# Designing a nanobody against a DUF6894 protein

The target is a bacterial DUF6894 domain-containing protein.

Target sequence: MPIFFIHSRRGGEIVRDVEGQELPGLEAAQAAATATVRELLADEIKHAKGPTLEAMIIADENGKELMTVRAKDILPEPLK

Starting nanobody, numbered sequentially like the target: QVQLQESGGGLVQAGESLRLSCAASGGTFSINAMGWFRQAPGKEREFVASINWNGGSPYAMDFVKGRFTISRDNSKNTLYLQMNSLKPEDTAVYYCAASRLSGTVLAEEGYNYWGQGTQVTVSS

This is the structural model for those sequences.
Amino acid sequence: MPIFFIHSRRGGEIVRDVEGQELPGLEAAQAAATATVRELLADEIKHAKGPTLEAMIIADENGKELMTVRAKDILPEPLK
Amino acid sequence: QVQLQESGGGLVQAGESLRLSCAASGGTFSINAMGWFRQAPGKEREFVASINWNGGSPYAMDFVKGRFTISRDNSKNTLYLQMNSLKPEDTAVYYCAASRLSGTVLAEEGYNYWGQGTQVTVSS
Repeated sequence: MPIFFIHSRRGGEIVRDVEGQELPGLEAAQAAATATVRELLADEIKHAKGPTLEAMIIADENGKELMTVRAKDILPEPLK
Repeated sequence: QVQLQESGGGLVQAGESLRLSCAASGGTFSINAMGWFRQAPGKEREFVASINWNGGSPYAMDFVKGRFTISRDNSKNTLYLQMNSLKPEDTAVYYCAASRLSGTVLAEEGYNYWGQGTQVTVSS
């Protein structure tokens, strides 16, 4: 299975995923990133600390950026 | 099956504008993003811009930012690329593409459906 790296961006800074995940394809990586965004945003609402999650960046093992899941695109409009 | 048809290409002078159109038909219910790619002679196809199907998140690469605007009309299932201040380096075949993925999809492998391309030629 291909390996995907799912990095996060907060306050303009990128926190890199150094381990990666074996996933069957980019659809699975997008689903994993989306689920993680939802979980982290829910926790941030409860605790309201530090810079909020802005995006998750899905890259291949060579560092090529394949797609980005933005936190604002995951939130329902009333919760932005 | 989803089908994409580009139009609006042609020959223009540097500094002029063109608007590309891409009509989507077929089973478009599964499309969550659309984008434009371009391929100059002898070069690899490169990502230009994308937009979410809901129209809320346009994104364009820095080399066209401020000059190209991506938009869509869901009532007509049509994607647009407004290209202003055209330069000879913008000369390429422009491809419309559609993805089942939700997000900003930059890589070709994230796009499921492709048009046949439309030629844009910008003379100096």

All structures and binding effects here come from computational prediction, not laboratory testing.

## CDR3 and CDR2 against the target

Does Thr104Val/Val105Pro make the binder–target association less stable? Prediction: no, more stable. The binder's Val104 keeps threonine's backbone hydrogen bond to target Thr68 and adds packing against Thr68 and Arg70. Pro105 settles onto target Met67, which valine only grazed. Closer packing may explain the gain, though neither edit can be credited alone. This variant becomes the parent, the design that subsequent edits build on.

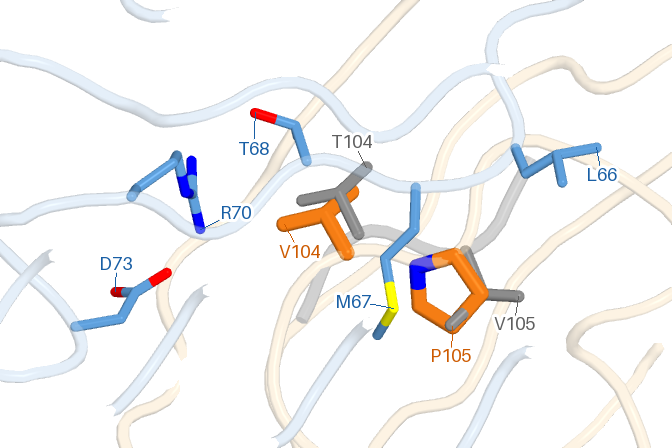
Thr104Val/Val105Pro near target Met67, Thr68 and Arg70, with old side chains gray, new ones orange and target residues blue. These views use one predicted model apiece and draw its polar contacts as dashes; the text follows the consensus of the predictions, so the two can differ.

Is the Ser57Ala variant a stronger or weaker binder than the parent? Prediction: weaker. In CDR2, the serine hydroxyl hydrogen-bonds to target Arg70 and Asp73. Alanine keeps only the backbone bond to Arg70, apparently giving up useful polar contacts for nothing in return. The parent stays.

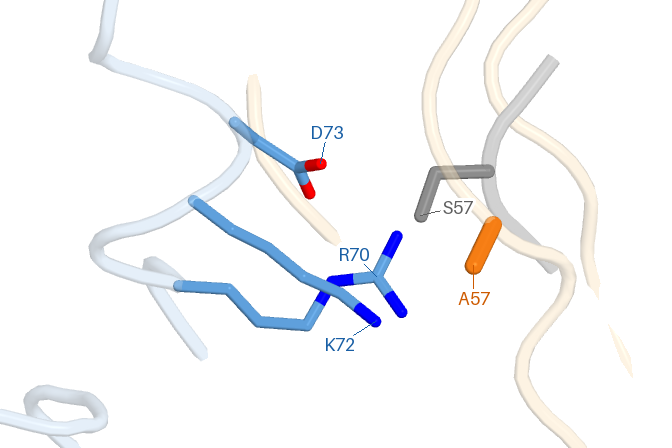
Ser57Ala near target Arg70, Lys72 and Asp73.

Is Leu101Val a gain or a loss for binding? Prediction: seemingly a large loss. In CDR3, Leu101 rests against Leu26 and Glu27 of a target helix and Met67 of a strand. With valine, no reliable bound arrangement emerges, perhaps because the shorter side chain cannot span these surfaces. Leucine stays.

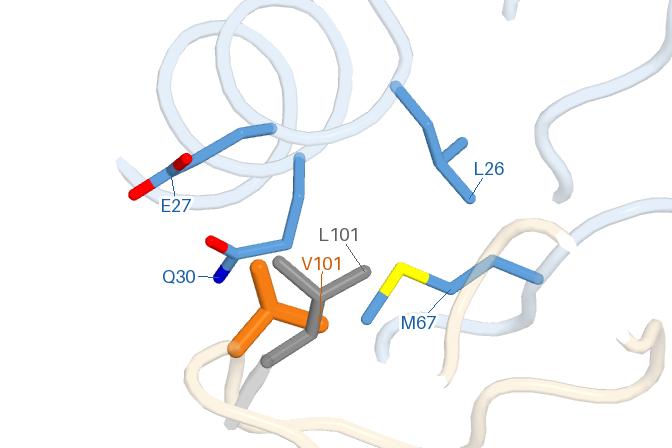
Leu101Val near target Leu26, Glu27 and Met67.

Does Leu101Gly/Val104Thr affect how the binder binds? Prediction: it seems to, and binding weakens sharply. The pair removes the side chain that meets target Leu26 and Met67 and returns a polar group to position 104. The complex cannot be modelled with confidence, so lost packing is only a likely cause. Both edits are dropped.

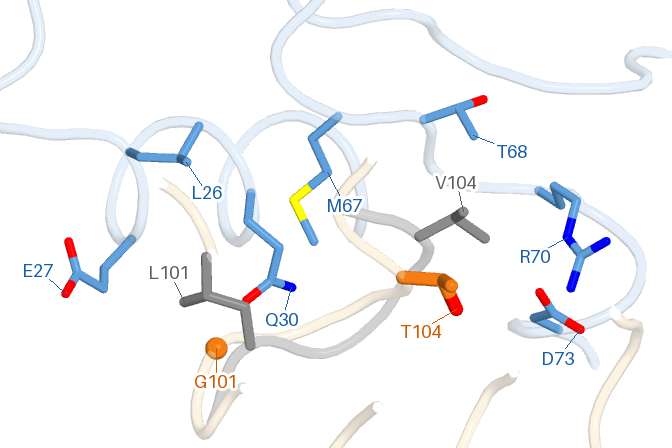
Leu101Gly/Val104Thr laid onto the parent's pose, near target Leu26, Met67 and Thr68.

## CDR2 and the surface around Arg70

Does Pro58Ser make the association less stable? Prediction: yes, much less. Serine keeps proline's backbone bond to target Arg70, and binder Ser102 gains a hydrogen bond to target Gln30. However, the binder's Ser57 backbone and Val104 lose their hold on Arg70, and Ala107 loses its backbone bond to target Leu66. Proline's rigid ring may position the surrounding residues, and it stays.

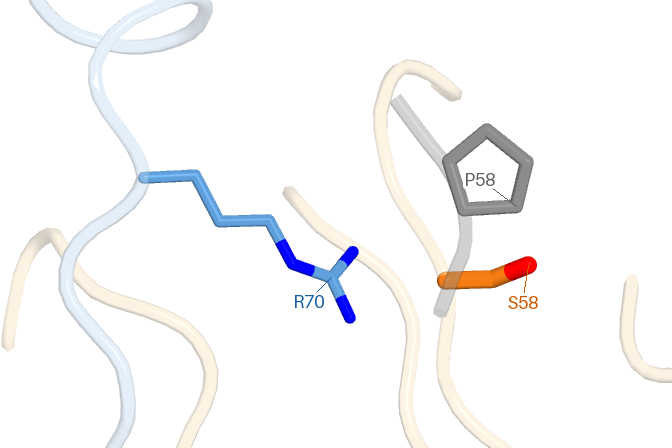
Pro58Ser beside target Arg70.

Is Gly55Tyr/Ser57Ala/Ala107Val a stronger or weaker binder than the parent? Prediction: stronger. Tyr55 lays its ring against target Asp73 and Pro76, where glycine made no lasting contact. Ala57 gives up serine's side-chain bonds but packs against target Lys72, while binder Asn52 now hydrogen-bonds to Asp73. Val107 still touches target Leu66, without the backbone bond, and binder Glu109 loses its salt bridge to target Lys64.

Since Ser57Ala alone fared worse, its companions appear to offset its cost or change its setting. All three edits enter the new parent.

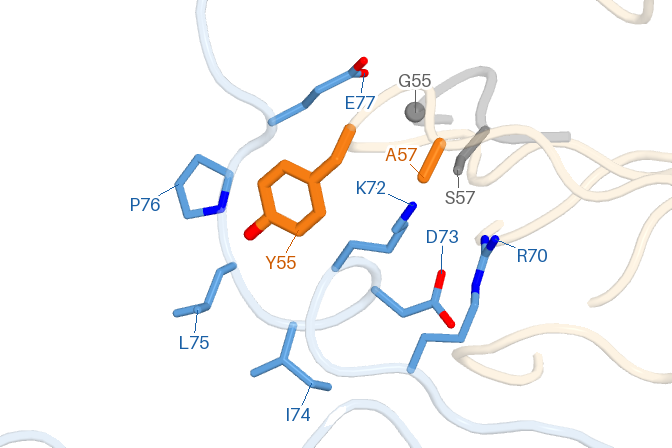
Gly55Tyr and Ser57Ala near target Lys72, Asp73 and Pro76.

Would you call Tyr55Val/Gly56Asn a gain or a loss for binding? Prediction: seemingly a loss. Asn56 reaches target Glu77 with a hydrogen bond that glycine lacked, but Val55 only brushes Arg70 and Asp73 and no longer covers Pro76. Binder Ala57 also leaves target Lys72. The new bond apparently cannot repay the lost packing, and the parent stays.

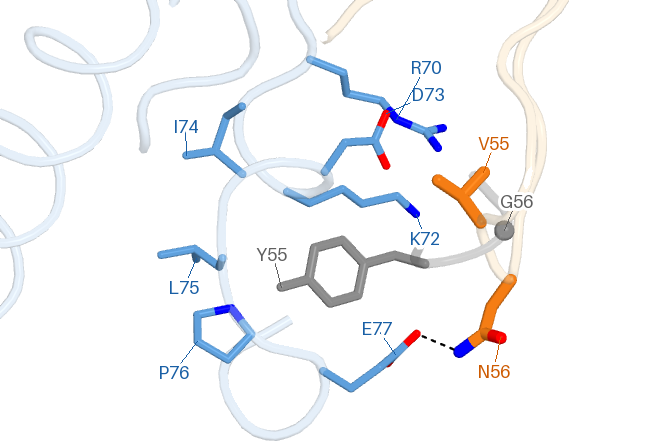
Tyr55Val/Gly56Asn near target Asp73, Pro76 and Glu77.

## CDR3 between the target's strand and helices

Does Val104Ile/Val107Ala affect binding? Prediction: it seems to, and binding weakens greatly. Ile104 keeps the backbone bond to target Thr68 but packs there instead of against Arg70, while Ala107 still touches Leu66. The Glu109 salt bridge to target Lys64 returns, yet binder Asn52 and Ala57 lose their contacts. The pair may shift the binder enough to loosen CDR2, and neither edit is kept.

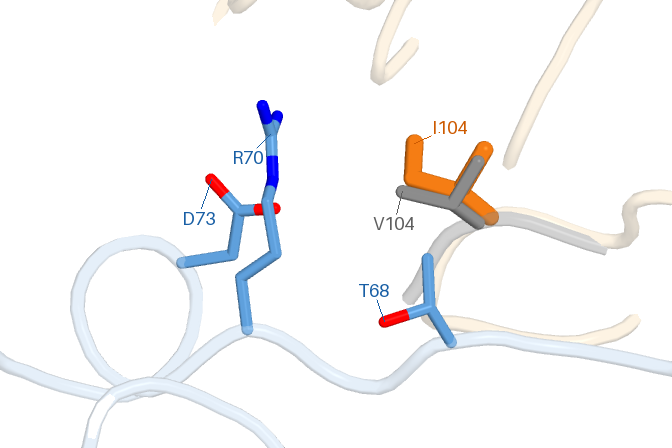
Val104Ile near target Thr68, Arg70 and Asp73.

Does Leu101Pro/Val104Pro make the association less stable? Prediction: yes, far less, and no dependable complex emerges. Proline lacks leucine's reach toward target Leu26 and Met67. It also has no backbone amide hydrogen, which could disrupt position 104's pairing with target Thr68. Either edit might be responsible, and both are discarded.

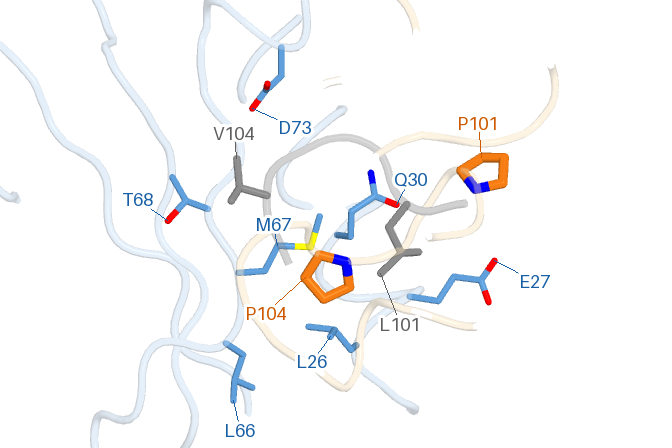
Leu101Pro/Val104Pro laid onto the parent's pose, near target Leu26, Met67 and Thr68.

Is the Ser102Leu variant a stronger or weaker binder than the parent? Prediction: stronger. Serine only skims target Gln30, Met67, Val69 and Asp73. Leucine packs against Ile74, and its backbone hydrogen-bonds to Gln30. The larger nonpolar side chain probably covers hydrophobic surface that serine left unused. This variant becomes the parent.

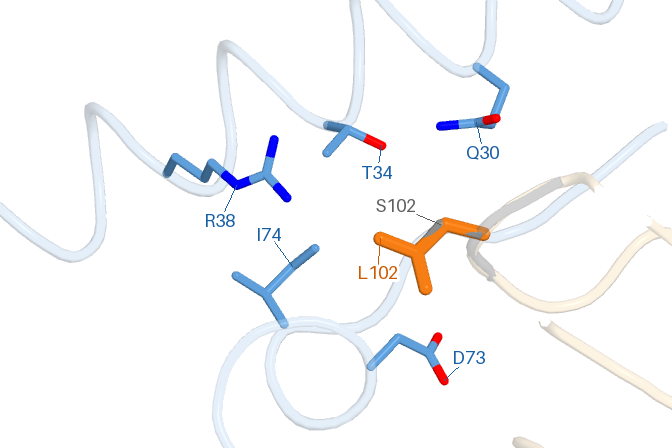
Ser102Leu near target Gln30, Thr34 and Ile74.

Is Ala57Tyr/Leu101Arg a gain or a loss for binding? Prediction: seemingly a heavy loss. Tyr57 keeps alanine's contacts and adds target Pro76, though binder Tyr55 slips off Asp73. Arg101 forms a salt bridge with target Glu27 but abandons Leu26 and Met67. A charge may be a poor substitute for that nonpolar packing, although the edits are not separated here. The parent stays.

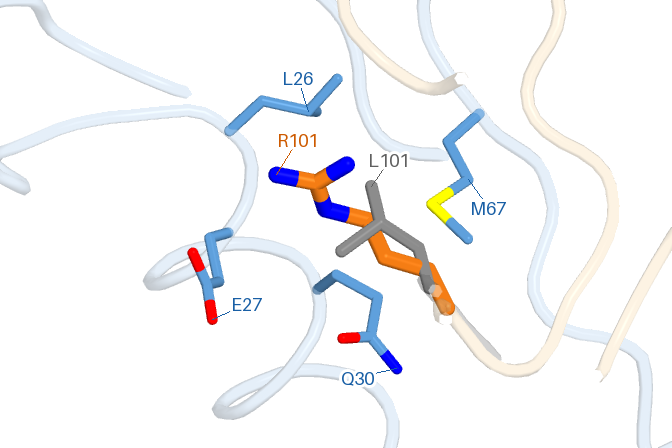
Leu101Arg near target Leu26, Glu27, Gln30 and Met67.

Does Val107Ser affect binding? Prediction: it seems to, and binding becomes much weaker. Serine still touches target Leu66 and even adds a backbone bond to it, so the contacts alone do not explain the drop. A small polar side chain may simply be a poor partner for leucine. Valine stays.

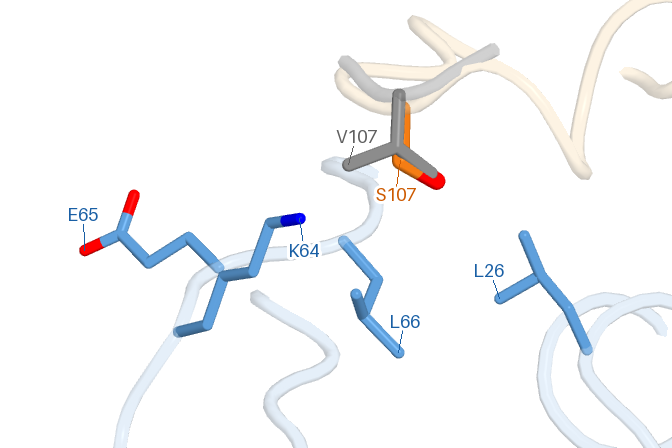
Val107Ser near target Lys64, Glu65 and Leu66.

## Both loops along Leu66 to Pro76

Does Tyr59Pro make the association less stable? Prediction: yes, considerably less. Tyr59 hardly reaches target Arg70, and proline makes no steady contact. The losses fall on binder neighbors: Tyr55 leaves target Pro76, and Ala57 leaves Arg70 and Lys72. Position 59 may therefore support the shape of CDR2. Tyrosine stays.

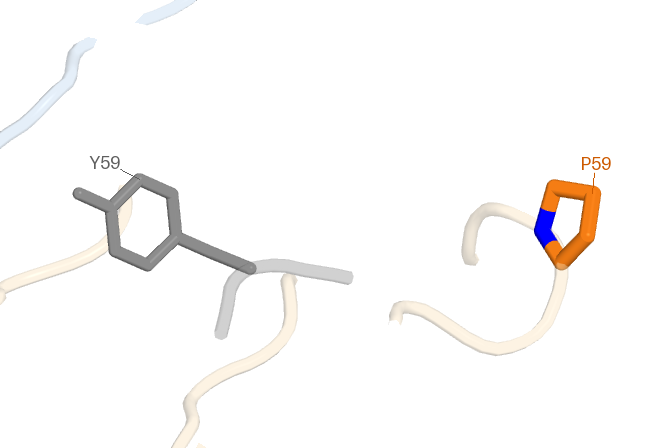
Tyr59Pro with the old binder laid onto the new pose, and no target residue close enough to draw.

Is the Val104Ala variant a stronger or weaker binder than the parent? Prediction: much weaker. The backbone bond to target Thr68 survives, but alanine no longer packs against Arg70. This single edit suggests that valine's side chain matters in its own right, so it is retained.

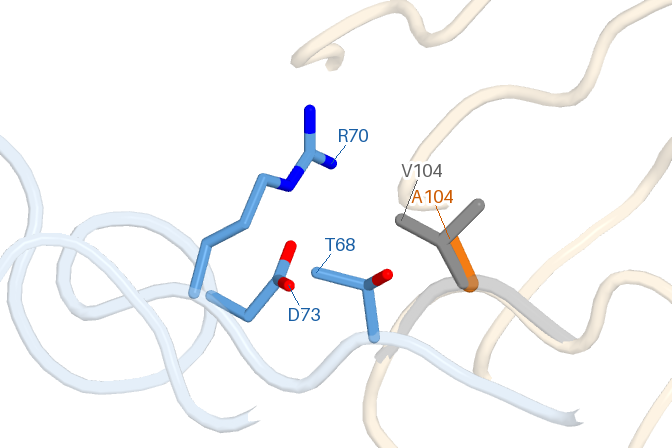
Val104Ala near target Thr68, Arg70 and Asp73.

Would you call Val107Ile a gain or a loss for binding? Prediction: seemingly neither, a wash. Isoleucine keeps the packing against target Leu66 and extends to Leu26, without evident benefit. Set beside the serine result, this suggests that nonpolar character matters more here than extra reach. Valine stays.

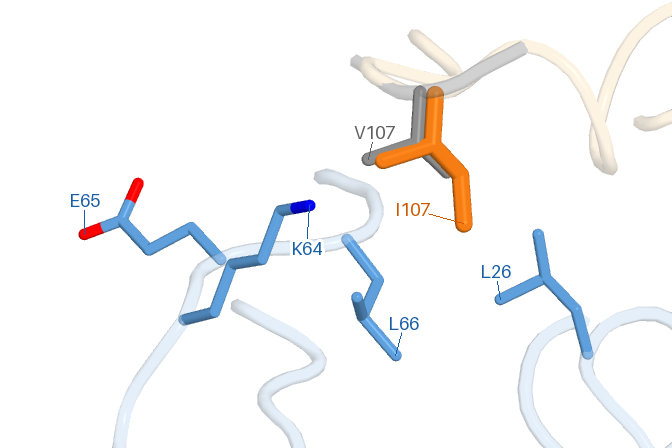
Val107Ile near target Leu26 and Leu66.

Does Asn52Tyr affect binding? Prediction: it seems to, and binding weakens markedly. Tyrosine replaces the hydrogen bond to target Asp73 with packing. Meanwhile, binder Tyr55, Ala57 and Val104 lose contact with target Pro76, Lys72 and Arg70, respectively. The bulky ring may push its neighbors out of place, and asparagine is kept.

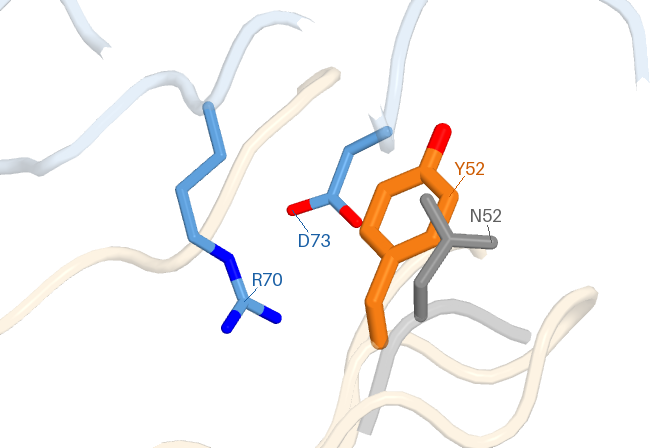
Asn52Tyr near target Arg70 and Asp73.

Does Pro58Tyr/Val104Ser/Pro105Glu make the association less stable? Prediction: yes, far less. The edits remove both prolines and put polar side chains where the parent packs against target Arg70 and Met67. With no trustworthy bound structure, the loss cannot be traced to any one change. None is carried forward.

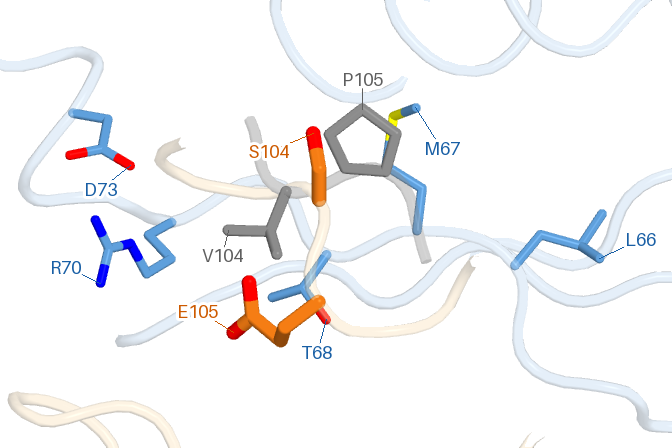
Val104Ser and Pro105Glu near target Met67, Thr68 and Arg70.

## CDR3 beside Val69 and Asp73

Is the Gly103Ser variant a stronger or weaker binder than the parent? Prediction: weaker. Glycine only lightly touches the target. Serine hydrogen-bonds to the backbone of target Thr68 and Arg70 and to Asp73, and packs against Val69 and Asp73. Yet binder Tyr55 loses its packing and Ala57 leaves target Lys72. Making room for even a small side chain may displace CDR2, so glycine stays.

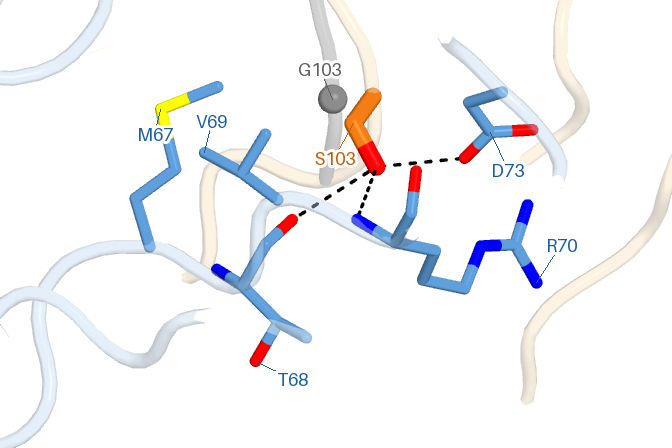
Gly103Ser near target Thr68, Val69, Arg70 and Asp73.

Is Gly103Lys a gain or a loss for binding? Prediction: seemingly a large loss. Although target Asp73 offers an opposite charge nearby, the variant finds no convincing bound position. Crowding would fit both this result and the milder loss with serine. The parent stays.

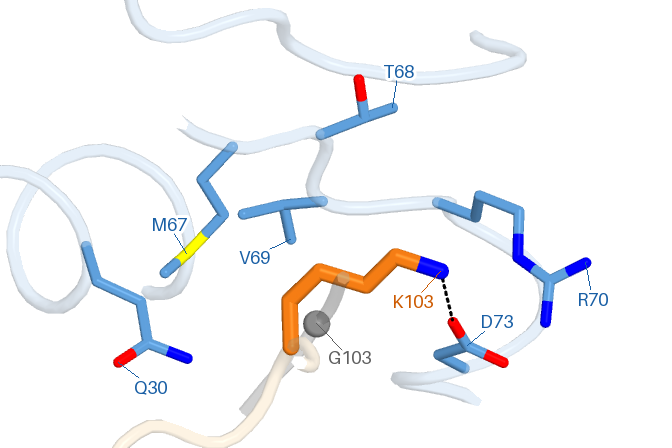
Gly103Lys near target Met67, Val69 and Asp73.

## The whole interface

The best design is the parent established by Ser102Leu, carrying Gly55Tyr/Ser57Ala/Ser102Leu/Thr104Val/Val105Pro/Ala107Val. It is predicted to bind far better than the starting nanobody, with a confidently modelled interface.

Final sequence: QVQLQESGGGLVQAGESLRLSCAASGGTFSINAMGWFRQAPGKEREFVASINWNYGAPYAMDFVKGRFTISRDNSKNTLYLQMNSLKPEDTAVYYCAASRLLGVPLVEEGYNYWGQGTQVTVSS

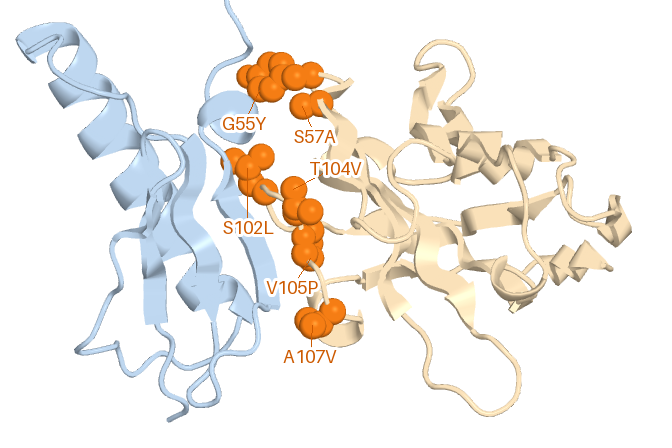
The final complex, with the target pale blue, the binder pale orange and side chains that differ from the start shown as orange spheres.

The predictions favor a CDR3 whose backbone pairs with target Thr68 and Leu66, through binder positions 104 and 106, surrounded by well-fitted nonpolar side chains. Leu101 spans target Leu26 and Met67, Leu102 covers Ile74, Val104 meets Arg70, and valine or isoleucine at 107 rests on Leu66. Binder Pro105 lies against target Met67, though its separate contribution is unknown.

In CDR2, they favor Asn52 as a hydrogen-bond partner for target Asp73, with Pro58 and Tyr59 apparently holding the loop in shape. The aromatic Tyr55 over target Pro76 and the small Ala57 against Lys72 are supported only as part of a combination.

They disfavor shrinking binder positions 101 or 104, putting serine at 107, adding a bulky ring at 52, or giving 103 a side chain. On this target, a new hydrogen bond or salt bridge is not expected to help when it comes at the cost of nonpolar packing or the seating of CDR2.